Mutating a minibinder against ribosome-binding factor A

The binder covered a mostly helical face of ribosome-binding factor A from an unclassified Helicobacter, where charged and greasy side chains lay next to a stretch of loop. It was a 64-residue minibinder that met this surface with its second and third helices. Plausible as they may look, all the structures and binding effects here were computed, not measured.

The target: MNIKILKTQSILQEALQEALYMLDDTRLNTLNITRVKCSNGKEFAKVYLDPAPIQKEKKEAILKMLKKANNTIRQYLQTSLSWYKTPQLSYEFDNSLENINKLESIFKQIKQKQENKGENRNKK

The starting binder: NPPEYRIILRRAIRAQMSVKELIAIARALAERGITVSKAAMAELFAERRRYMREMRRREERRNQ

Predicted complex (target, then binder):
């Protein structure tokens, strides 16, 4: 993947985060984007969402609502980025982030057990 | 004479905070009774985008 695509994905991720914020629906305007994967020709972009704050039962409804809001989201991109062509968007929840968070939680528990054995440290 | 929220958010832009961090600041202001309209946030996002482009340009010059 070249530097041009990496910059495009970074710009797109930030603009999409803005676009979500602009939506009126509080179920959508609080979503967080973890990453964006864009095709070389900017024809398609896959938008990955943070699953952590979302109940499992609500995930499919949120993806359907995003699909319905897609024209509004793409209009924001068109205005904000002034690109000749904005990509077609698809949305999914990011399972890789969930796995990382589980590992970090386990590590945090191990660290806390070590600290409890070490007693208090002096603080100002 | 700009509203207090513009001062706070412009400082965050100059500190090169992310879009997510600007949103978090706006939400913290709302919890304290200071509402930043969607139109004002759109203007601040555009200002951030211009600033970040300028900062990348300066970084590229320094690396030459």
């Amino acid at each position: 993947m070249n530097i041009k695509i990496l910059k495009t994905q970074s710009i797109l991720q930030e603009a999409l985060q803005e676009a979500l914020y602009m939506l009126d629906d509080t179920r959508l305007n609080t979503l967080n984007i973890t990453r964006v994967k864009c095709s070389n020709g900017k024809e398609f972009a896959k938008v990955y969402l943070d699953p952590a704050p979302i109940q499992k039962e609500k995930k499919e409804a949120i993806l359907k609502m995003l699909k319905k809001a897609n024209n509004t989201i793409r209009q924001y991109l068109q205005t904000s980025l002034s690109w000749y062509k904005t990509p077609q968007l698809s949305y999914e929840f990011d399972n890789s982030l969930e796995n990382i968070n589980k590992l970090e939680s386990i590590f945090k528990q191990i660290k806390q057990k070590q600290e409890n054995k070490g007693e208090n440290r002096n603080k100002k | 004479n700009p509203p207090e929220y513009r001062i706070i958010l412009r400082r965050a832009i100059r500190a090169q905070m992310s879009v997510k961090e600007l949103i978090a600041i706006a939400r913290a202001l709302a919890e304290r009774g200071i509402t930043v309209s969607k139109a004002a946030m759109a203007e601040l996002f555009a200002e951030r985008r211009r600033y970040m482009r300028e900062m990348r340009r300066r970084e590229e010059r320094r690396n030459q």

Each mutant was compared with the parent, meaning the best design up to that point.

The first mutant combined A42K and F45L in the binder's third helix. Ala42 had grazed the target's Met22, while Phe45 had rested on its Glu18, Tyr21 and Met22. The mutant was predicted to underperform the parent. Lys42 reached Met22, but Leu45 kept only Glu18, suggesting that leucine covered the greasy patch less well than a ring.

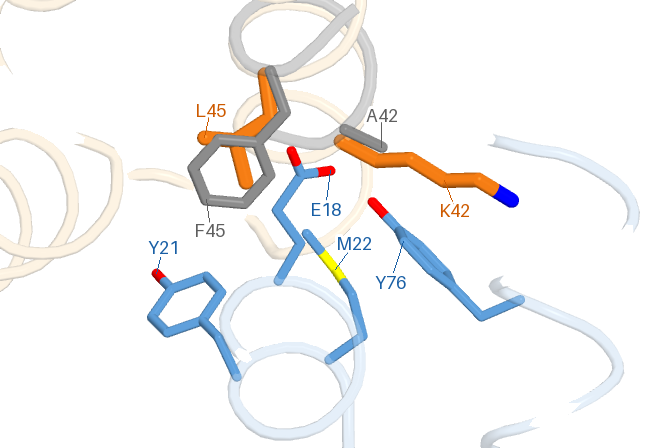
F45L and A42K near the target's Glu18, Tyr21, Met22 and Tyr76, with old side chains gray, new ones orange and target residues blue. Dashes in these pictures mark polar contacts in a single prediction; only those that persist from model to model count as bonds in the text.

A42L changed the same alanine, alongside Y51F at a position with no lasting target contact. This mutant was expected to bind more tightly, and became the parent. Leu42 lay against the target's Met22 and Tyr76, suitably hydrophobic neighbors, while Phe51 stayed clear. Either mutation could have contributed.

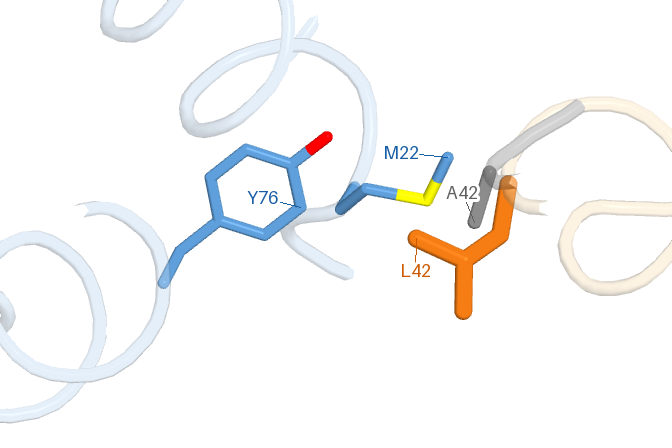
A42L beside the target's Met22 and Tyr76.

R48H and R56Q replaced two third-helix arginines. Arg48 had formed a salt bridge with the target's Glu14, and Arg56 had no regular partner. The pair likely made a looser binder. His48 only brushed Glu14, and Gln56 the target's Lys7. Histidine is shorter and mostly uncharged, so the lost bridge was a plausible cause.

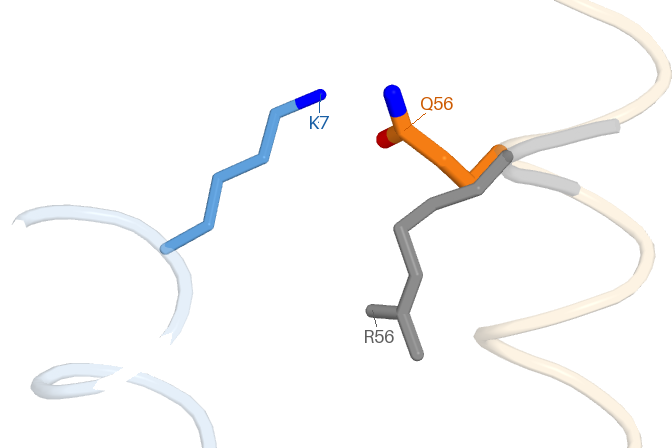
R56Q near the target's Lys7.

Next came V19I and R49K. Val19, in the second helix, had nestled against the target's Glu14, Gln17 and Glu18; Arg49 had bridged to Glu18 and hydrogen-bonded to the backbone of its Ser80. Against the parent, the pair likely lost heavily on binding. No reliable pose emerged, leaving it unclear which of these conservative swaps was responsible.

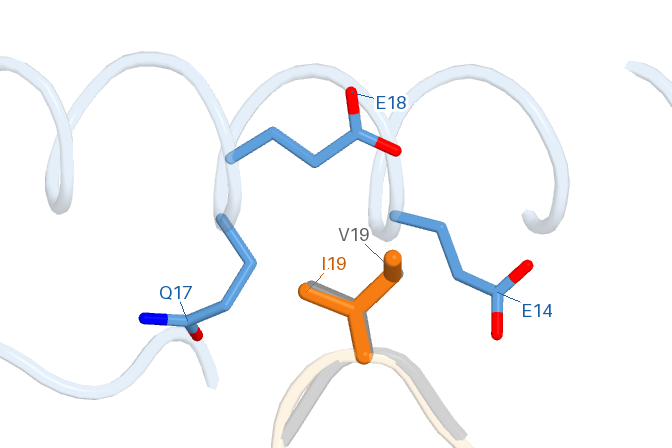
V19I laid onto the earlier pose, with the target's Glu14, Gln17 and Glu18.

M41F altered a third-helix methionine that had leaned on the target's Tyr21. The modelled hold on the target was much weaker, and the binder could not be placed with confidence. Perhaps a rigid ring could not fit where flexible methionine had.

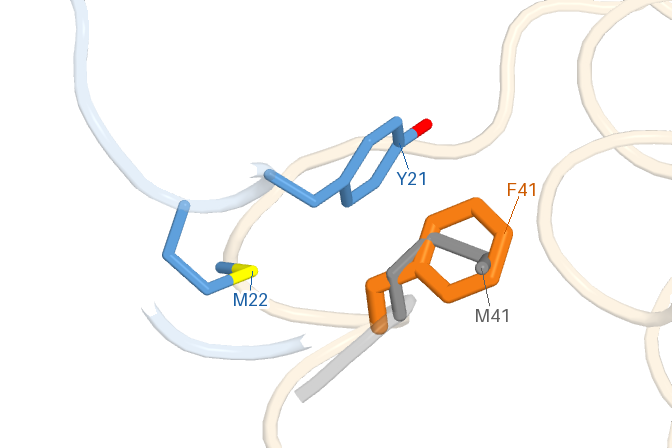
M41F beside the target's Tyr21 and Met22.

K20Y was paired with R48Q. Lys20, in the second helix, had touched the target's Gln17 and hydrogen-bonded to its Ile33 backbone, while Arg48 had bridged to its Glu14. Predicted binding fell short of the parent's. Tyr20 settled against the target's Asn32, and Gln48 skimmed Glu14 and Glu18. Both mutations removed a positive charge and a polar link, so either might have hurt.

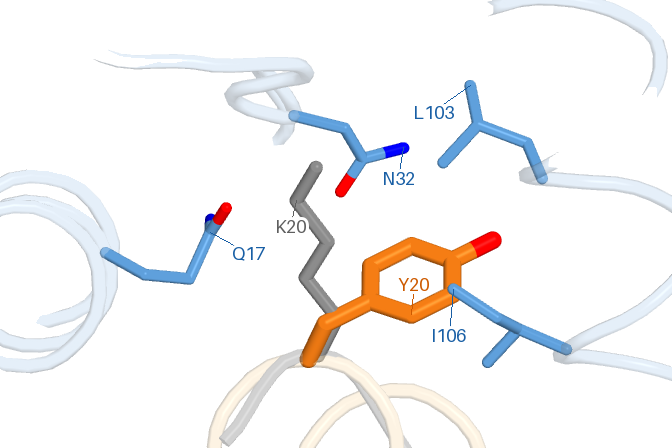
K20Y, with the old binder laid onto the new pose, and the target's Gln17, Asn32, Leu103 and Ile106.

K20R changed that lysine alone. The mutant was expected to bind more tightly than the parent, and replaced it. Arg20 hydrogen-bonded to the target's Asn32 and formed a salt bridge with its Asp50, while the binder's Arg48 gained packing against the target's Glu14. Arginine's longer reach and broad charged tip probably suited these polar loops.

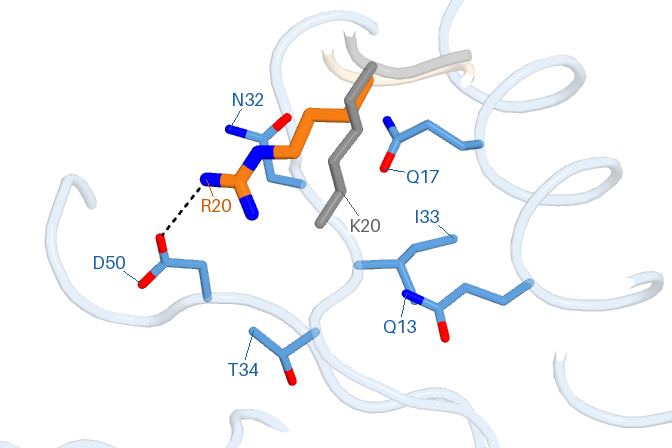
K20R among the target's Gln13, Gln17, Asn32, Ile33, Thr34 and Asp50.

V19R and L42I followed. Val19 had sat against the target's Glu14, Gln17 and Glu18, its backbone hydrogen-bonded to Glu14, and Leu42 had covered the target's Met22 and Tyr76. Together they likely made a far looser binder, with no dependable pose. As with isoleucine earlier, a larger residue at 19 may have been crowded, though neither was tried alone.

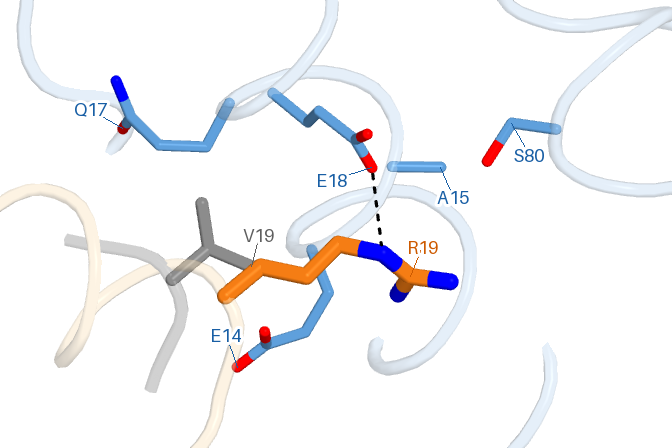
V19R with the target's Glu14, Ala15, Gln17, Glu18 and Ser80.

M17K, in a binder loop, and R62E, near the end of the third helix, changed residues that had no lasting contact with the target. The pair likely beat the parent on binding, and both were carried forward. Neither new residue engaged the target, so the contacts did not explain the gain.

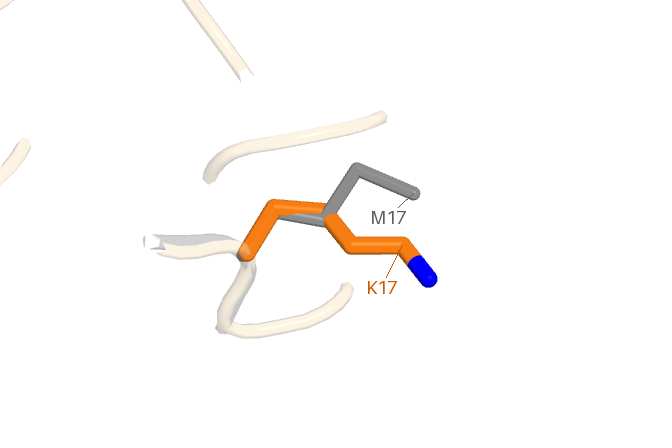
M17K, with no target residue near enough to draw.

S18K came with R49L. The binder's loop residue Ser18 had grazed the target's Glu14, and Arg49 had bridged to its Glu18 and rested on its Ser80. The computed hold was weaker. Lys18 lay against Glu14, but Leu49 hardly reached Ser80, and the binder's Arg20 lost its bridge to the target's Asp50. The missing charge pairs probably outweighed the new contact.

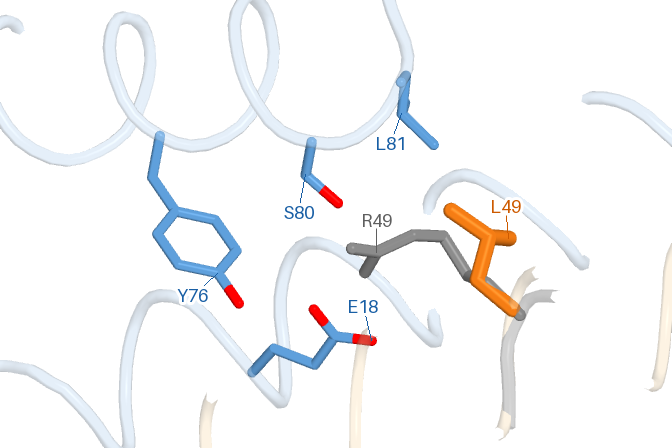
R49L near the target's Glu18, Tyr76, Ser80 and Leu81.

R49Y replaced the same arginine on its own. This mutant was predicted to underperform the parent by a wide margin. Tyr49 merely brushed the target's Leu81. Like leucine it could not supply a charge for the target's Glu18, and its bulky ring may have added a poor fit.

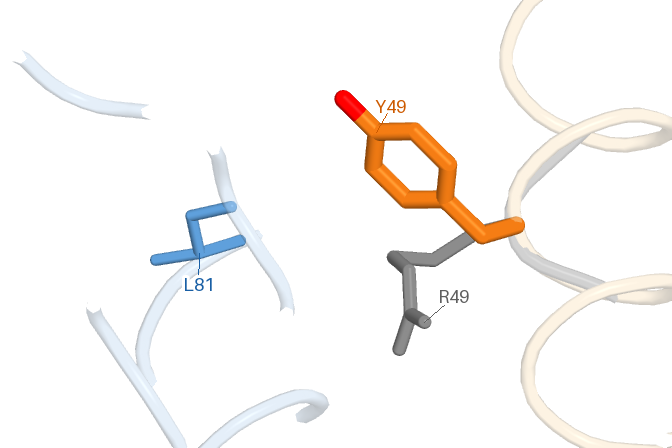
R49Y near the target's Leu81, with the old binder laid onto the new pose.

F45D put an acid in place of the ring that had spanned the target's Glu18, Tyr21 and Met22. The mutant was expected to bind far less tightly, and no trustworthy pose was found. Aspartate presumably left the greasy patch uncovered while repelling Glu18.

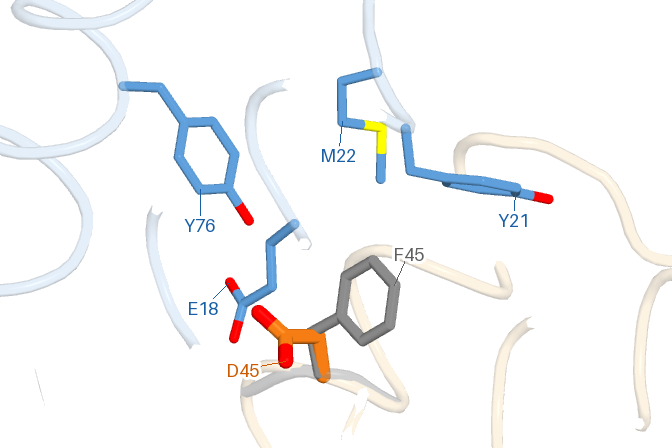
F45D laid onto the earlier pose, with the target's Glu18, Tyr21, Met22 and Tyr76.

L42A restored the starting alanine where leucine had touched the target's Met22 and Tyr76. It likely made the binder neither tighter nor looser, and the parent kept Leu42. Ala42 only grazed Met22. The leucine's extra packing thus seemed dispensable here, casting doubt on its share in the earlier gain with Y51F.

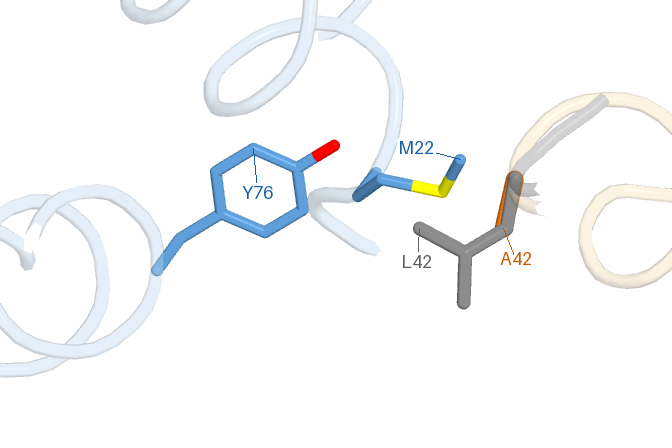
L42A beside the target's Met22 and Tyr76.

V36A trimmed a binder loop residue that had lightly touched the target's Tyr21. Against the parent it likely tied on binding, and it was not kept. Ala36 made no lasting contact, suggesting that the valine's touch had been worth little.

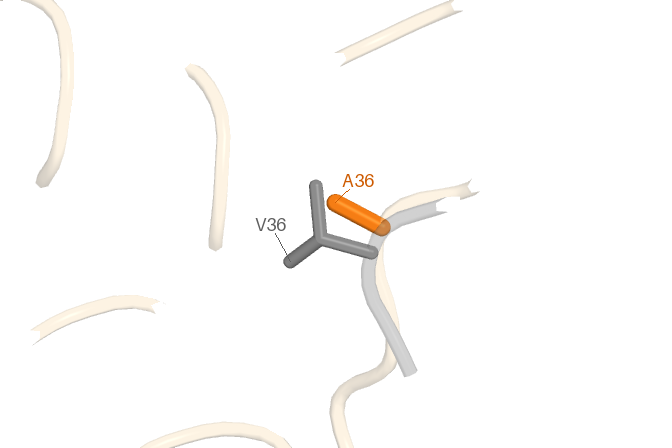
V36A, with no target residue within drawing range.

R27S and K38L changed one residue in each contacting helix. Arg27 had hydrogen-bonded to the target's Asn29 backbone and lain on its Thr30; Lys38 had bonded to the backbone of its Tyr21 and Leu23 and touched its Met22. The predicted hold was weaker. Ser27 fell out of contact, Leu38 packed against Tyr21 and Met22, and the binder's Leu42 left the target's Met22 and Tyr76. Greasy contact apparently could not make up for the lost hydrogen bonds.

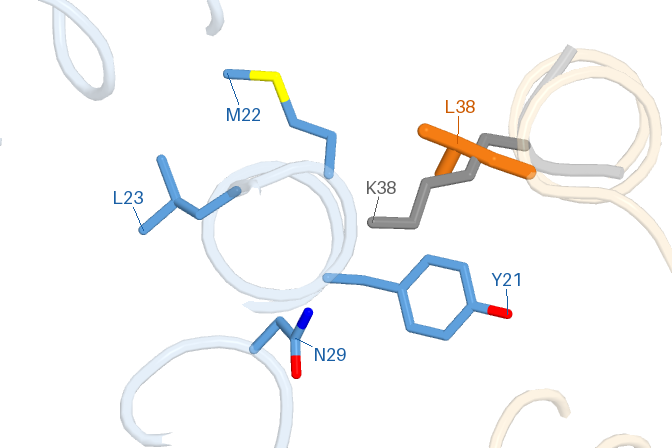
K38L with the target's Tyr21, Met22, Leu23 and Asn29.

R27W and L42V replaced the arginine at the target's Asn29 and Thr30 and the leucine on its Met22 and Tyr76. Modelled binding trailed the parent's. Trp27 lay on the target's Tyr21 instead, and Val42 kept only Met22. The binder's Ile23 picked up the target's Gln17, but its Val19 backbone bond and Arg48 packing with the target's Glu14 disappeared. Since alanine had been tolerated at 42, losing Arg27 seemed the likelier cause.

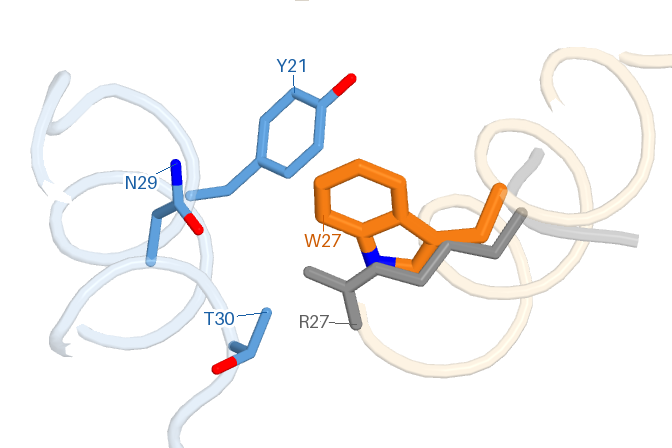
R27W near the target's Tyr21, Asn29 and Thr30.

R20E was combined with R48Q. Arg20 had touched the target's Gln17 and Asn32 and bridged to its Asp50, while Arg48 had bridged to its Glu14. The mutant was expected to bind much less tightly. Glu20 only skimmed the target's Asn32 and Ile33, and Gln48 its Glu14. Besides the loss of the bridges, an acid near Asp50 was probably repelled.

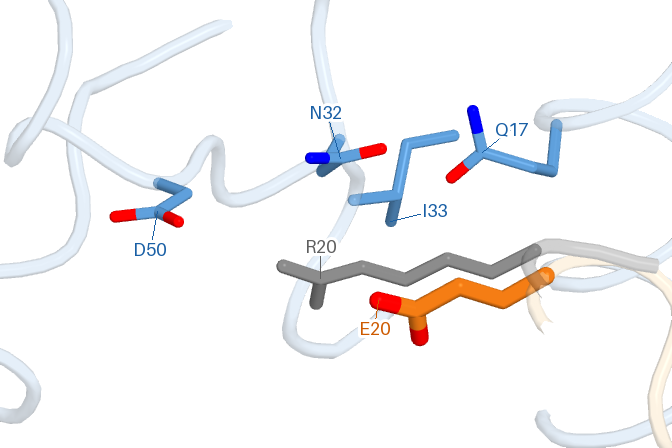
R20E with the target's Gln17, Asn32, Ile33 and Asp50.

F45M and E60Y replaced the ring on the target's Glu18, Tyr21 and Met22 and a glutamate bridged to its Lys7. They likely made a looser binder. Met45 kept Glu18 and Tyr21 but not Met22, and Tyr60 found no partner. Nearby contacts shifted: the binder's Lys38 gained a bridge to the target's Asp24, while its Arg27 lost the bond to the target's Asn29. Thinner coverage of the patch or the missing Lys7 bridge could each have been responsible.

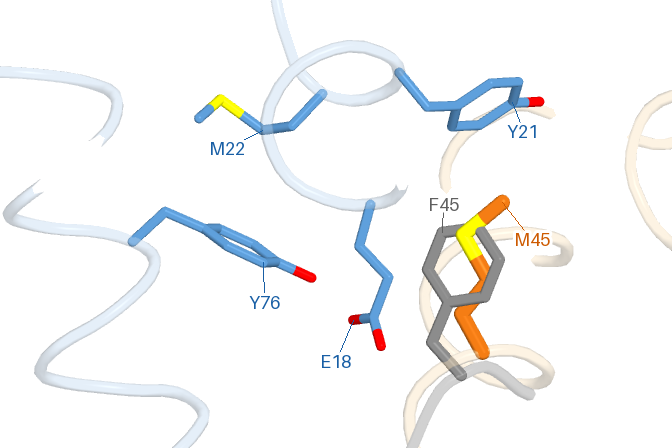
F45M beside the target's Glu18, Tyr21, Met22 and Tyr76.

The best design overall carried M17K, K20R, A42L, Y51F and R62E. It was predicted to bind far better than the starting binder, with a confidently modelled interface.

Its sequence: NPPEYRIILRRAIRAQKSVRELIAIARALAERGITVSKAAMLELFAERRRFMREMRRREERENQ

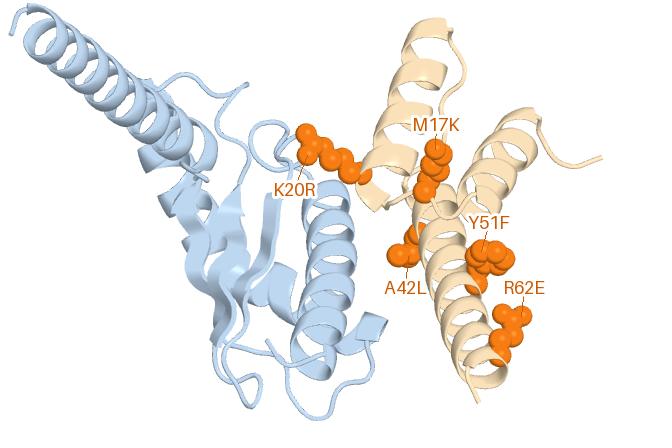
The final complex, with the target pale blue, the binder pale orange and side chains that differ from the start as orange spheres.

For this target, the predictions favored a hydrophobic center ringed by charged side chains. At the center, the binder's Phe45 covered the target's Tyr21 and Met22, with flexible Met41 and Ile23 also on Tyr21, and compact Val19 against its Glu14, Gln17 and Glu18. Around them, the favored residues were arginines at binder positions 20, 48 and 49, facing the target's Asp50, Glu14 and Glu18. Arg27 and Lys38 donated hydrogen bonds to the target's backbone, and Glu60 paired with its Lys7. Binder positions 36 and 42 tolerated alanine.

The clearest things to avoid, from single mutations, were an acid at binder position 45, phenylalanine at 41 and tyrosine at 49. With less certainty, because those mutations came in pairs, the predictions also disfavored larger residues at 19, non-aromatic replacements at 45, an acid at 20, and neutral residues in place of the surrounding charges.